Q: A glutamate on one strand of the target, a bacterial DUF4440 domain-containing protein, meets both charged and nonpolar side chains of a 70-residue minibinder.

The target sequence is: MKHTEGAEQAILAAAEQLVTAFSHHDREAYFAAFSADATFIFHNLDRRLTNRAEYEAEWALWETRDGFRVHACRSSDRNLQIAGGVGIFTHSVETQAEFGGEVSTSRERETIVFEKATDGRWLAIHEHLSRAE

The starting binder is: NKYPPKEERKAFEDLKETVKRLIKFFGKKSAYEIVQRMKERAKRGEYTNFSPEVQQEMAEFFEKVLEALQ

Here is the predicted structure of the unmutated complex.
Amino acid sequence: MKHTEGAEQAILAAAEQLVTAFSHHDREAYFAAFSADATFIFHNLDRRLTNRAEYEAEWALWETRDGFRVHACRSSDRNLQIAGGVGIFTHSVETQAEFGGEVSTSRERETIVFEKATDGRWLAIHEHLSRAE
Amino acid sequence: NKYPPKEERKAFEDLKETVKRLIKFFGKKSAYEIVQRMKERAKRGEYTNFSPEVQQEMAEFFEKVLEALQ
């Protein structure tokens, strides 16, 4: 149980850092939270993204083409399930973002799977974002 | 800041694609409110980069989008 408690604290800290970076539109810190081989399922894309570089490319395109900017993000209803060397983090998010020249708020449920990297950091290896409304 | 005539139609087509992505990004409920405001801006001539004729076509496009989002 001691190992689970230490891992729980570390994973929750990694999740908090990820959400904070996202909430500030801090691209560098946000993407540093992910493994290079991470995969992504987003409700606004019709395909799975197969690595972090693909997500970075979509993010850059959203910025230049669509004026994407995160203004705020609030996490709630957080849960962590630790099994088999990974942490399954789930939460609800309320995001105020600018997109297409418009600012609005969206509500999603998000799953982020964390794995401990060789340097001891917990990195996100998968993110699934689904619409809550 | 008006679009040159040759680019105006391309800009309108680009706007249509941006609206489609915006709907996917924000979801139908939030997008409905957004597109409703877009329609009213176009009706008032507030998209000054576009000619009045294209702004009327934009308002018609936004109305069709609203109908599809209902």
């Amino acid at each position: 149980m001691k190992h689970t408690e230490g891992a729980e604290q570390a994973i929750l800290a990694a999740a908090e850092q990820l959400v904070t970076a996202f909430s500030h539109h801090d691209r560098e810190a946000y993407f540093a939270a992910f493994s290079a081989d991470a995969t992504f399922i987003f409700h606004n894309l019709d395909r799975r993204l197969t690595n972090r570089a693909e997500y970075e490319a979509e993010w850059a395109l959203w910025e230049t083409r669509d004026g994407f900017r995160v203004h705020a993000c609030r996490s709630s209803d957080r849960n962590l399930q630790i099994a088999g060397g990974v942490g399954i983090f789930t939460h609800s998010v309320e995001t105020q973002a600018e997109f297409g020249g418009e600012v609005s708020t969206s509500r999603e449920r998000e799953t982020i799977v964390f794995e401990k990297a060789t340097d001891g950091r917990w990195l996100a290896i998968h993110e699934h974002l689904s619409r809550a409304e | 800041n008006k679009y040159p005539p040759k680019e105006e139609r391309k800009a309108f087509e680009d706007l249509k694609e941006t609206v489609k992505r915006l709907i996917k990004f924000f979801g139908k409920k939030s997008a409905y409110e957004i597109v409703q405001r877009m329609k009213e801006r176009a009706k008032r001539g507030e998209y000054t980069n576009f000619s009045p004729e294209v702004q009327q076509e934009m308002a018609e496009f936004f109305e069709k989008v609203l109908e599809a989002l209902q």

How should I read the comparisons?

A: Every structure and outcome here is a computational prediction, untested by experiment. Each mutant of the binder is compared with the reference, the best design up to that point.

Q: In the binder's first helix, L22 rests against target E102. What does L22M do?

A: Computed binding goes up, and this mutant becomes the reference. M22 keeps the E102 contact and also reaches target F99, probably because a flexible, unbranched chain can settle against the ring.

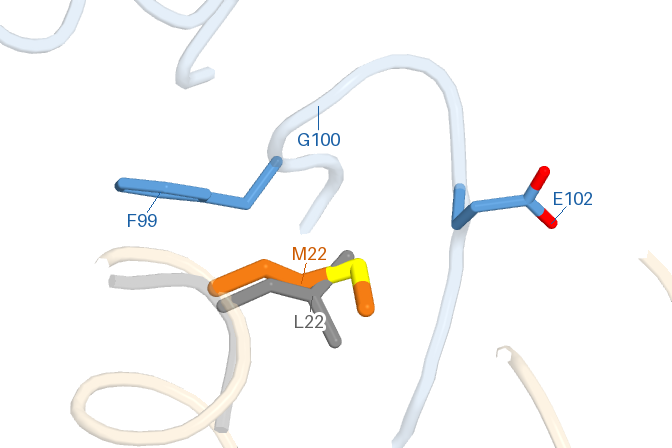
L22M near target F99, G100 and E102, with the old side chain gray, the new one orange and target residues blue. Dashes in these pictures mark polar contacts in a single prediction; some don't hold up in repeat predictions, and the text doesn't count them.

Q: G27, in a binder loop, grazes target R131. What about G27W?

A: It is predicted to be severely damaging, and the binder cannot be placed reliably. The loop may lack room for tryptophan, or need a backbone shape that glycine adopts more easily.

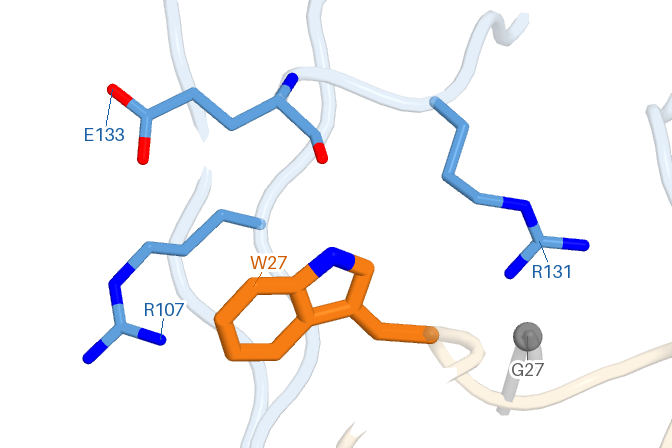
G27W overlaid on the reference pose, with target R107, R131 and E133.

Q: E63, in the binder's third helix, has no lasting target contact. And E63K?

A: That mutant underperforms in silico. K63 has no lasting contact either, so the interface does not explain the result.

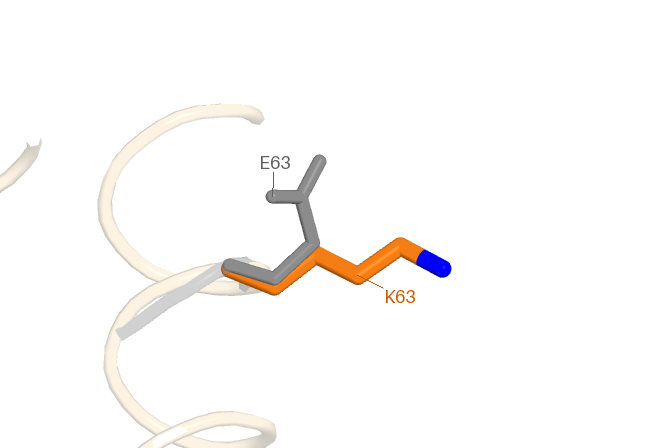
E63K, with no target residue near enough to draw.

Q: Binder K24, in the first helix, lies against target N44 and has a backbone hydrogen bond with R131. How does K24F fare?

A: Computed binding goes down. F24 preserves both interactions, and binder T18 gains a hydrogen bond to target D66, leaving the cause unclear.

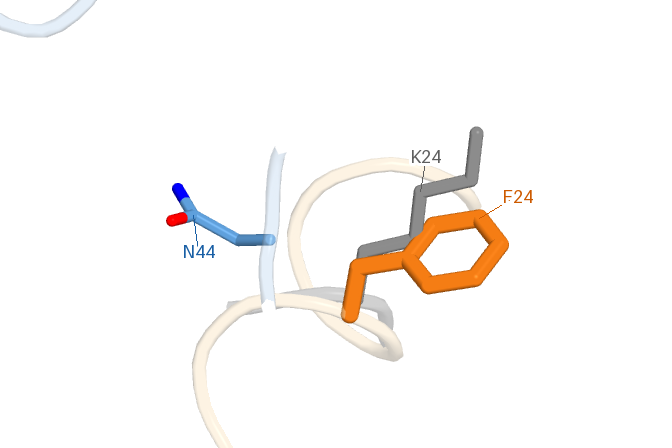
K24F beside target N44.

Q: D14, on the same helix, makes no consistent contact with the target. What happens with D14E?

A: The replacement is predicted to be tolerated, with little change, and the reference keeps D14. Glutamate retains the charge and likewise finds no steady partner.

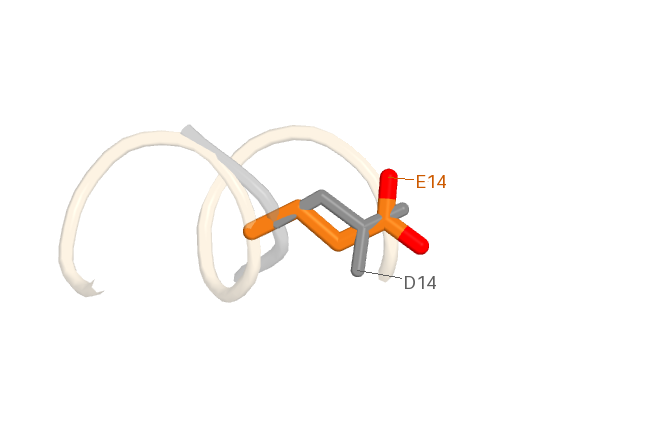
D14E, with no target residue within drawing range.

Q: S30, in the binder's second helix, brushes target S104 and T105. What about S30L?

A: It outperforms the reference in silico and is carried forward. L30 packs against target S106, while binder T18 gains packing and a hydrogen bond with target D66. A longer side chain may reach this strand more easily.

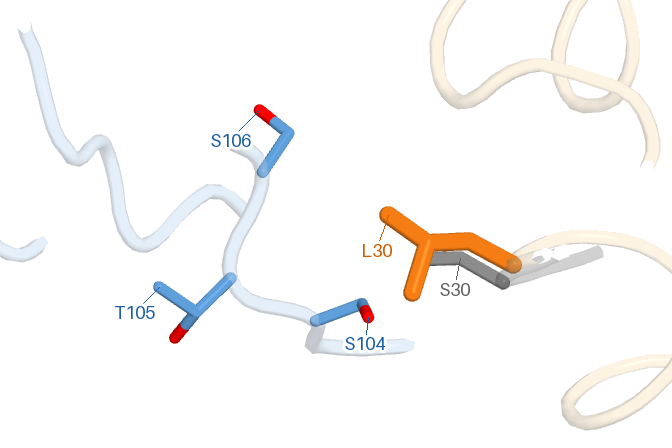
S30L with target S104, T105 and S106.

Q: Binder F25, in the first helix, nestles against target F68, A97 and F99, with a backbone hydrogen bond to R131. What does F25H do?

A: Computed binding goes down sharply, with no dependable pose. Histidine's smaller, more polar ring probably suits this hydrophobic patch poorly.

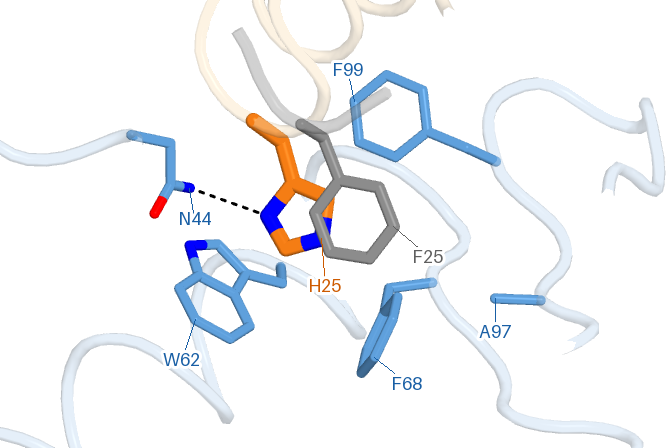
F25H among target N44, W62, F68, A97 and F99.

Q: Binder L30 now touches target S106. How does L30N compare?

A: It performs about equally in silico, so L30 stays. N30 hydrogen-bonds to the backbone of target T105; binder F26 gains contact with target A97, and binder T18 loses its packing against D66. Polar and nonpolar contacts seem to serve similarly here.

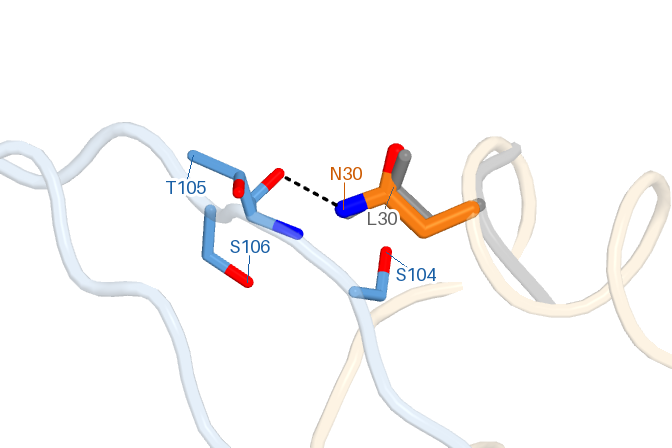
L30N with target S104, T105 and S106.

Q: R41, in the binder's second helix, forms a salt bridge with target E102. And R41S?

A: The mutant underperforms badly in silico, and its placement is uncertain. Serine is short and neutral, so the loss of that salt bridge is the likely cause.

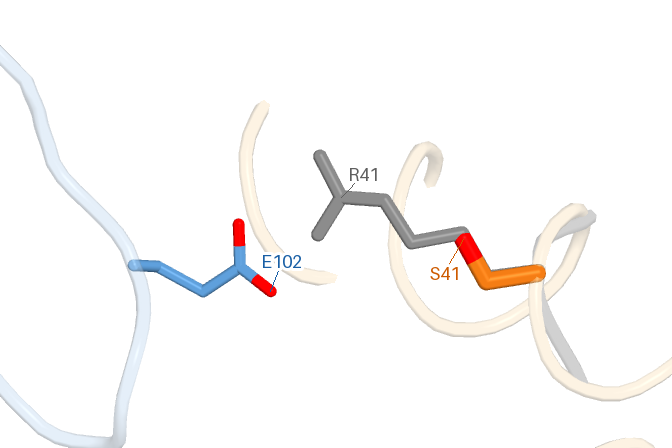
R41S overlaid on the reference pose, with target E102.

Q: Back at binder F25, against target F68, A97 and F99, what happens with F25V?

A: This is predicted to be highly damaging, and no reliable complex emerges. Valine is hydrophobic but short. Taken with histidine, it suggests that the patch needs both bulk and a nonpolar surface.

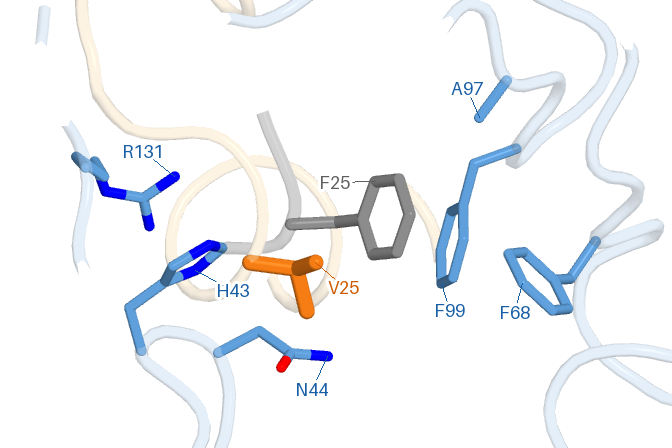
F25V overlaid on the reference pose, with target H43, N44, F68, A97, F99 and R131.

Q: Binder K24 still contacts target N44 and R131. What about K24L?

A: Computed binding is essentially unchanged, and K24 stays. L24 keeps the N44 packing and the backbone hydrogen bond to R131. Lysine's charge therefore seems dispensable, and the trouble with phenylalanine may be its shape.

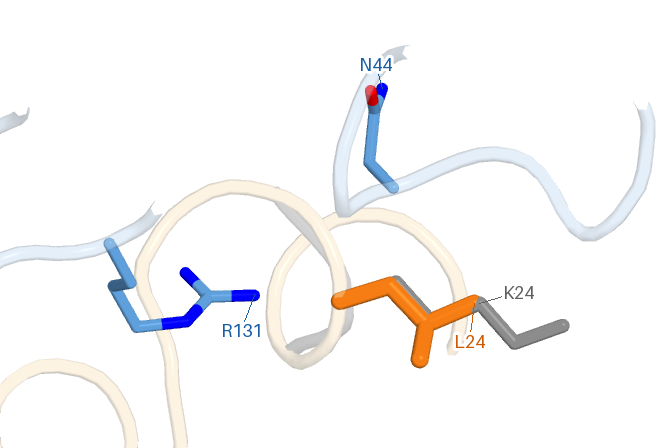
K24L beside target N44 and R131.

Q: F26, in the binder's first helix, leans on target F99 and S104. How does F26H fare?

A: It falls far short of the reference in silico, without a trustworthy pose. A more polar ring probably covers F99 less well.

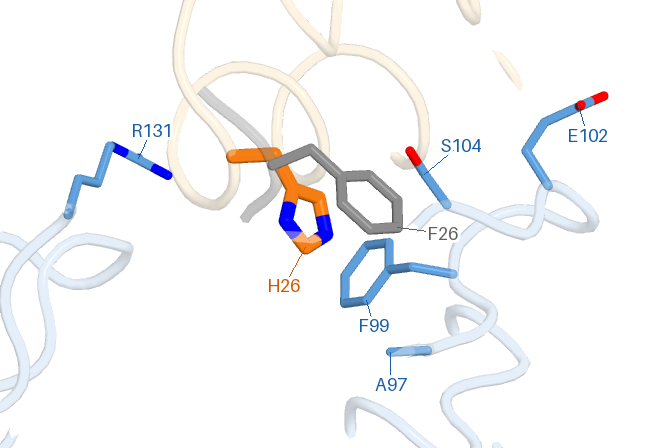
F26H overlaid on the reference pose, with target A97, F99, E102, S104 and R131.

Q: Binder R21, also in that helix, lies along target R65, D66 and F99. It forms a salt bridge with D66 but sits near the like charge of R65. What does R21V do?

A: Computed binding goes down. V21 still touches D66 and F99, but the salt bridge disappears and binder F25 loses target F68. Binder D14 and E17 gain contact with R65, and binder T18 with F99. Apparently neither these contacts nor relief from repulsion makes up for the losses.

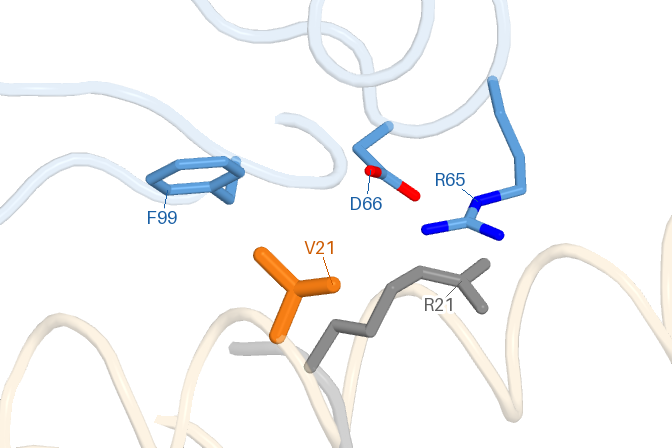
R21V with target R65, D66 and F99.

Q: R37, in the binder's second helix, only skims target E102 and V103 in this reference. And R37E?

A: It is predicted to be very damaging, leaving no credible placement. A negative charge here probably repels E102; charges can interact without close packing.

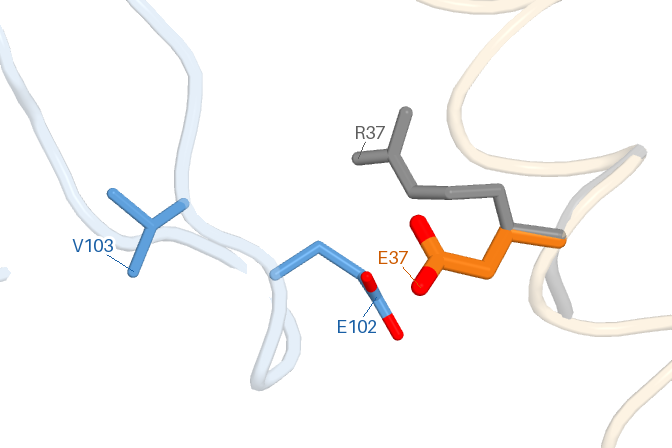
R37E overlaid on the reference pose, with target E102 and V103.

Q: What about R21G, at the binder arginine that spans target R65, D66 and F99?

A: Computed binding goes down steeply, and the pose becomes uncertain. Glycine offers neither the salt bridge nor the packing that valine retains, and it may also loosen the helix.

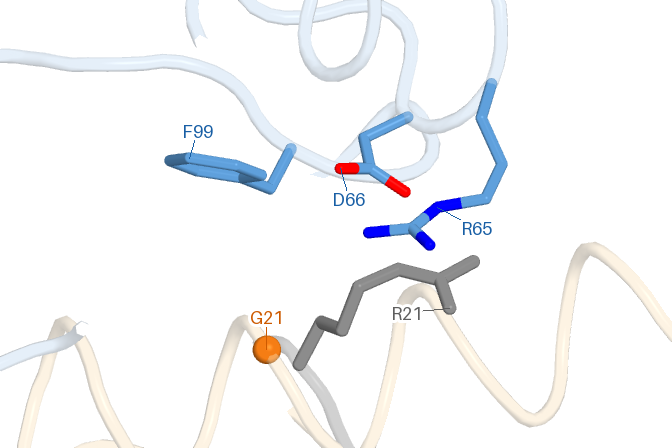
R21G with target R65, D66 and F99.

Q: I34, in the binder's second helix, sits against target E102. How does I34A compare?

A: It is predicted to be advantageous and joins the reference. A34 still touches E102, while binder L30 gains target S104 and binder R37 hydrogen-bonds to the backbone of target V103. The smaller side chain may let the helix settle closer to the strand.

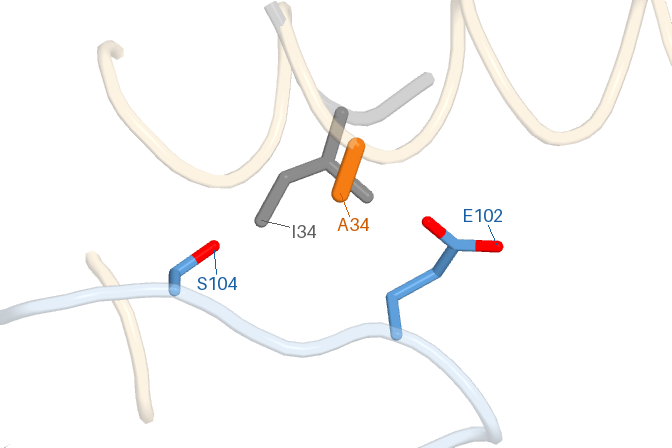
I34A beside target E102 and S104.

Q: Binder R21 still pairs with target D66 and lies against R65 and F99. What happens with R21Q?

A: The mutant greatly underperforms in silico, with no convincing pose. Glutamine is neutral and polar, so it may lose the salt bridge without supplying valine's nonpolar packing.

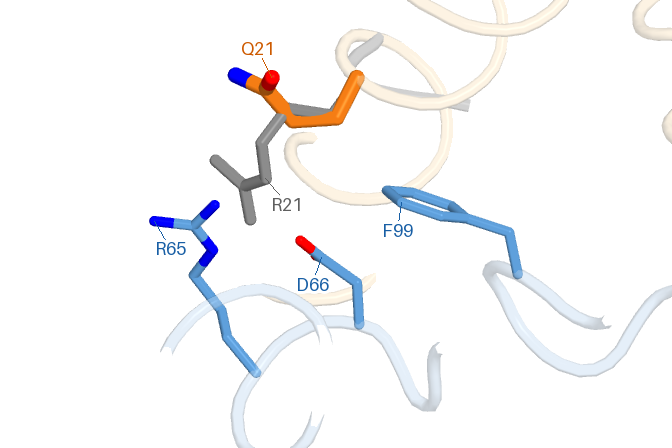
R21Q overlaid on the reference pose, with target R65, D66 and F99.

Q: Which design comes out best overall?

A: The one carrying L22M, S30L and I34A. It far outperforms the start in silico, and its interface is predicted with confidence.

Its sequence is: NKYPPKEERKAFEDLKETVKRMIKFFGKKLAYEAVQRMKERAKRGEYTNFSPEVQQEMAEFFEKVLEALQ

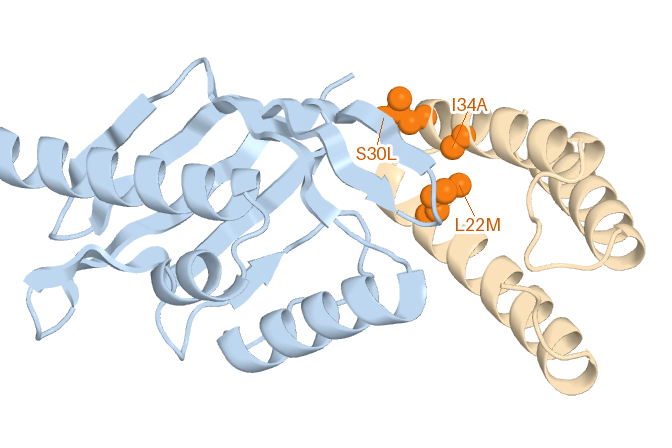
The final complex, with the target pale blue, the binder pale orange and the side chains of L22M, S30L and I34A as orange spheres.

Q: What does this target want from a binder?

A: The predictions favor a nonpolar cluster around target F99, built from binder F25, F26 and a flexible M22, with F25 also covering target F68. They favor positive charges on either side of it: binder R21 for target D66, and binder R37 and R41 for target E102. Along the target strand, they prefer a small residue at binder position 34 and something longer than serine at 30, where leucine and asparagine do similarly. Position 24 accepts lysine or leucine.

In the binder, they argue against making either interface phenylalanine smaller or more polar, removing the arginine at 21 or 41, and placing an acid at 37. They also disfavor tryptophan in place of loop G27, phenylalanine at 24 and lysine at 63, even though that last position has no steady contact with the target.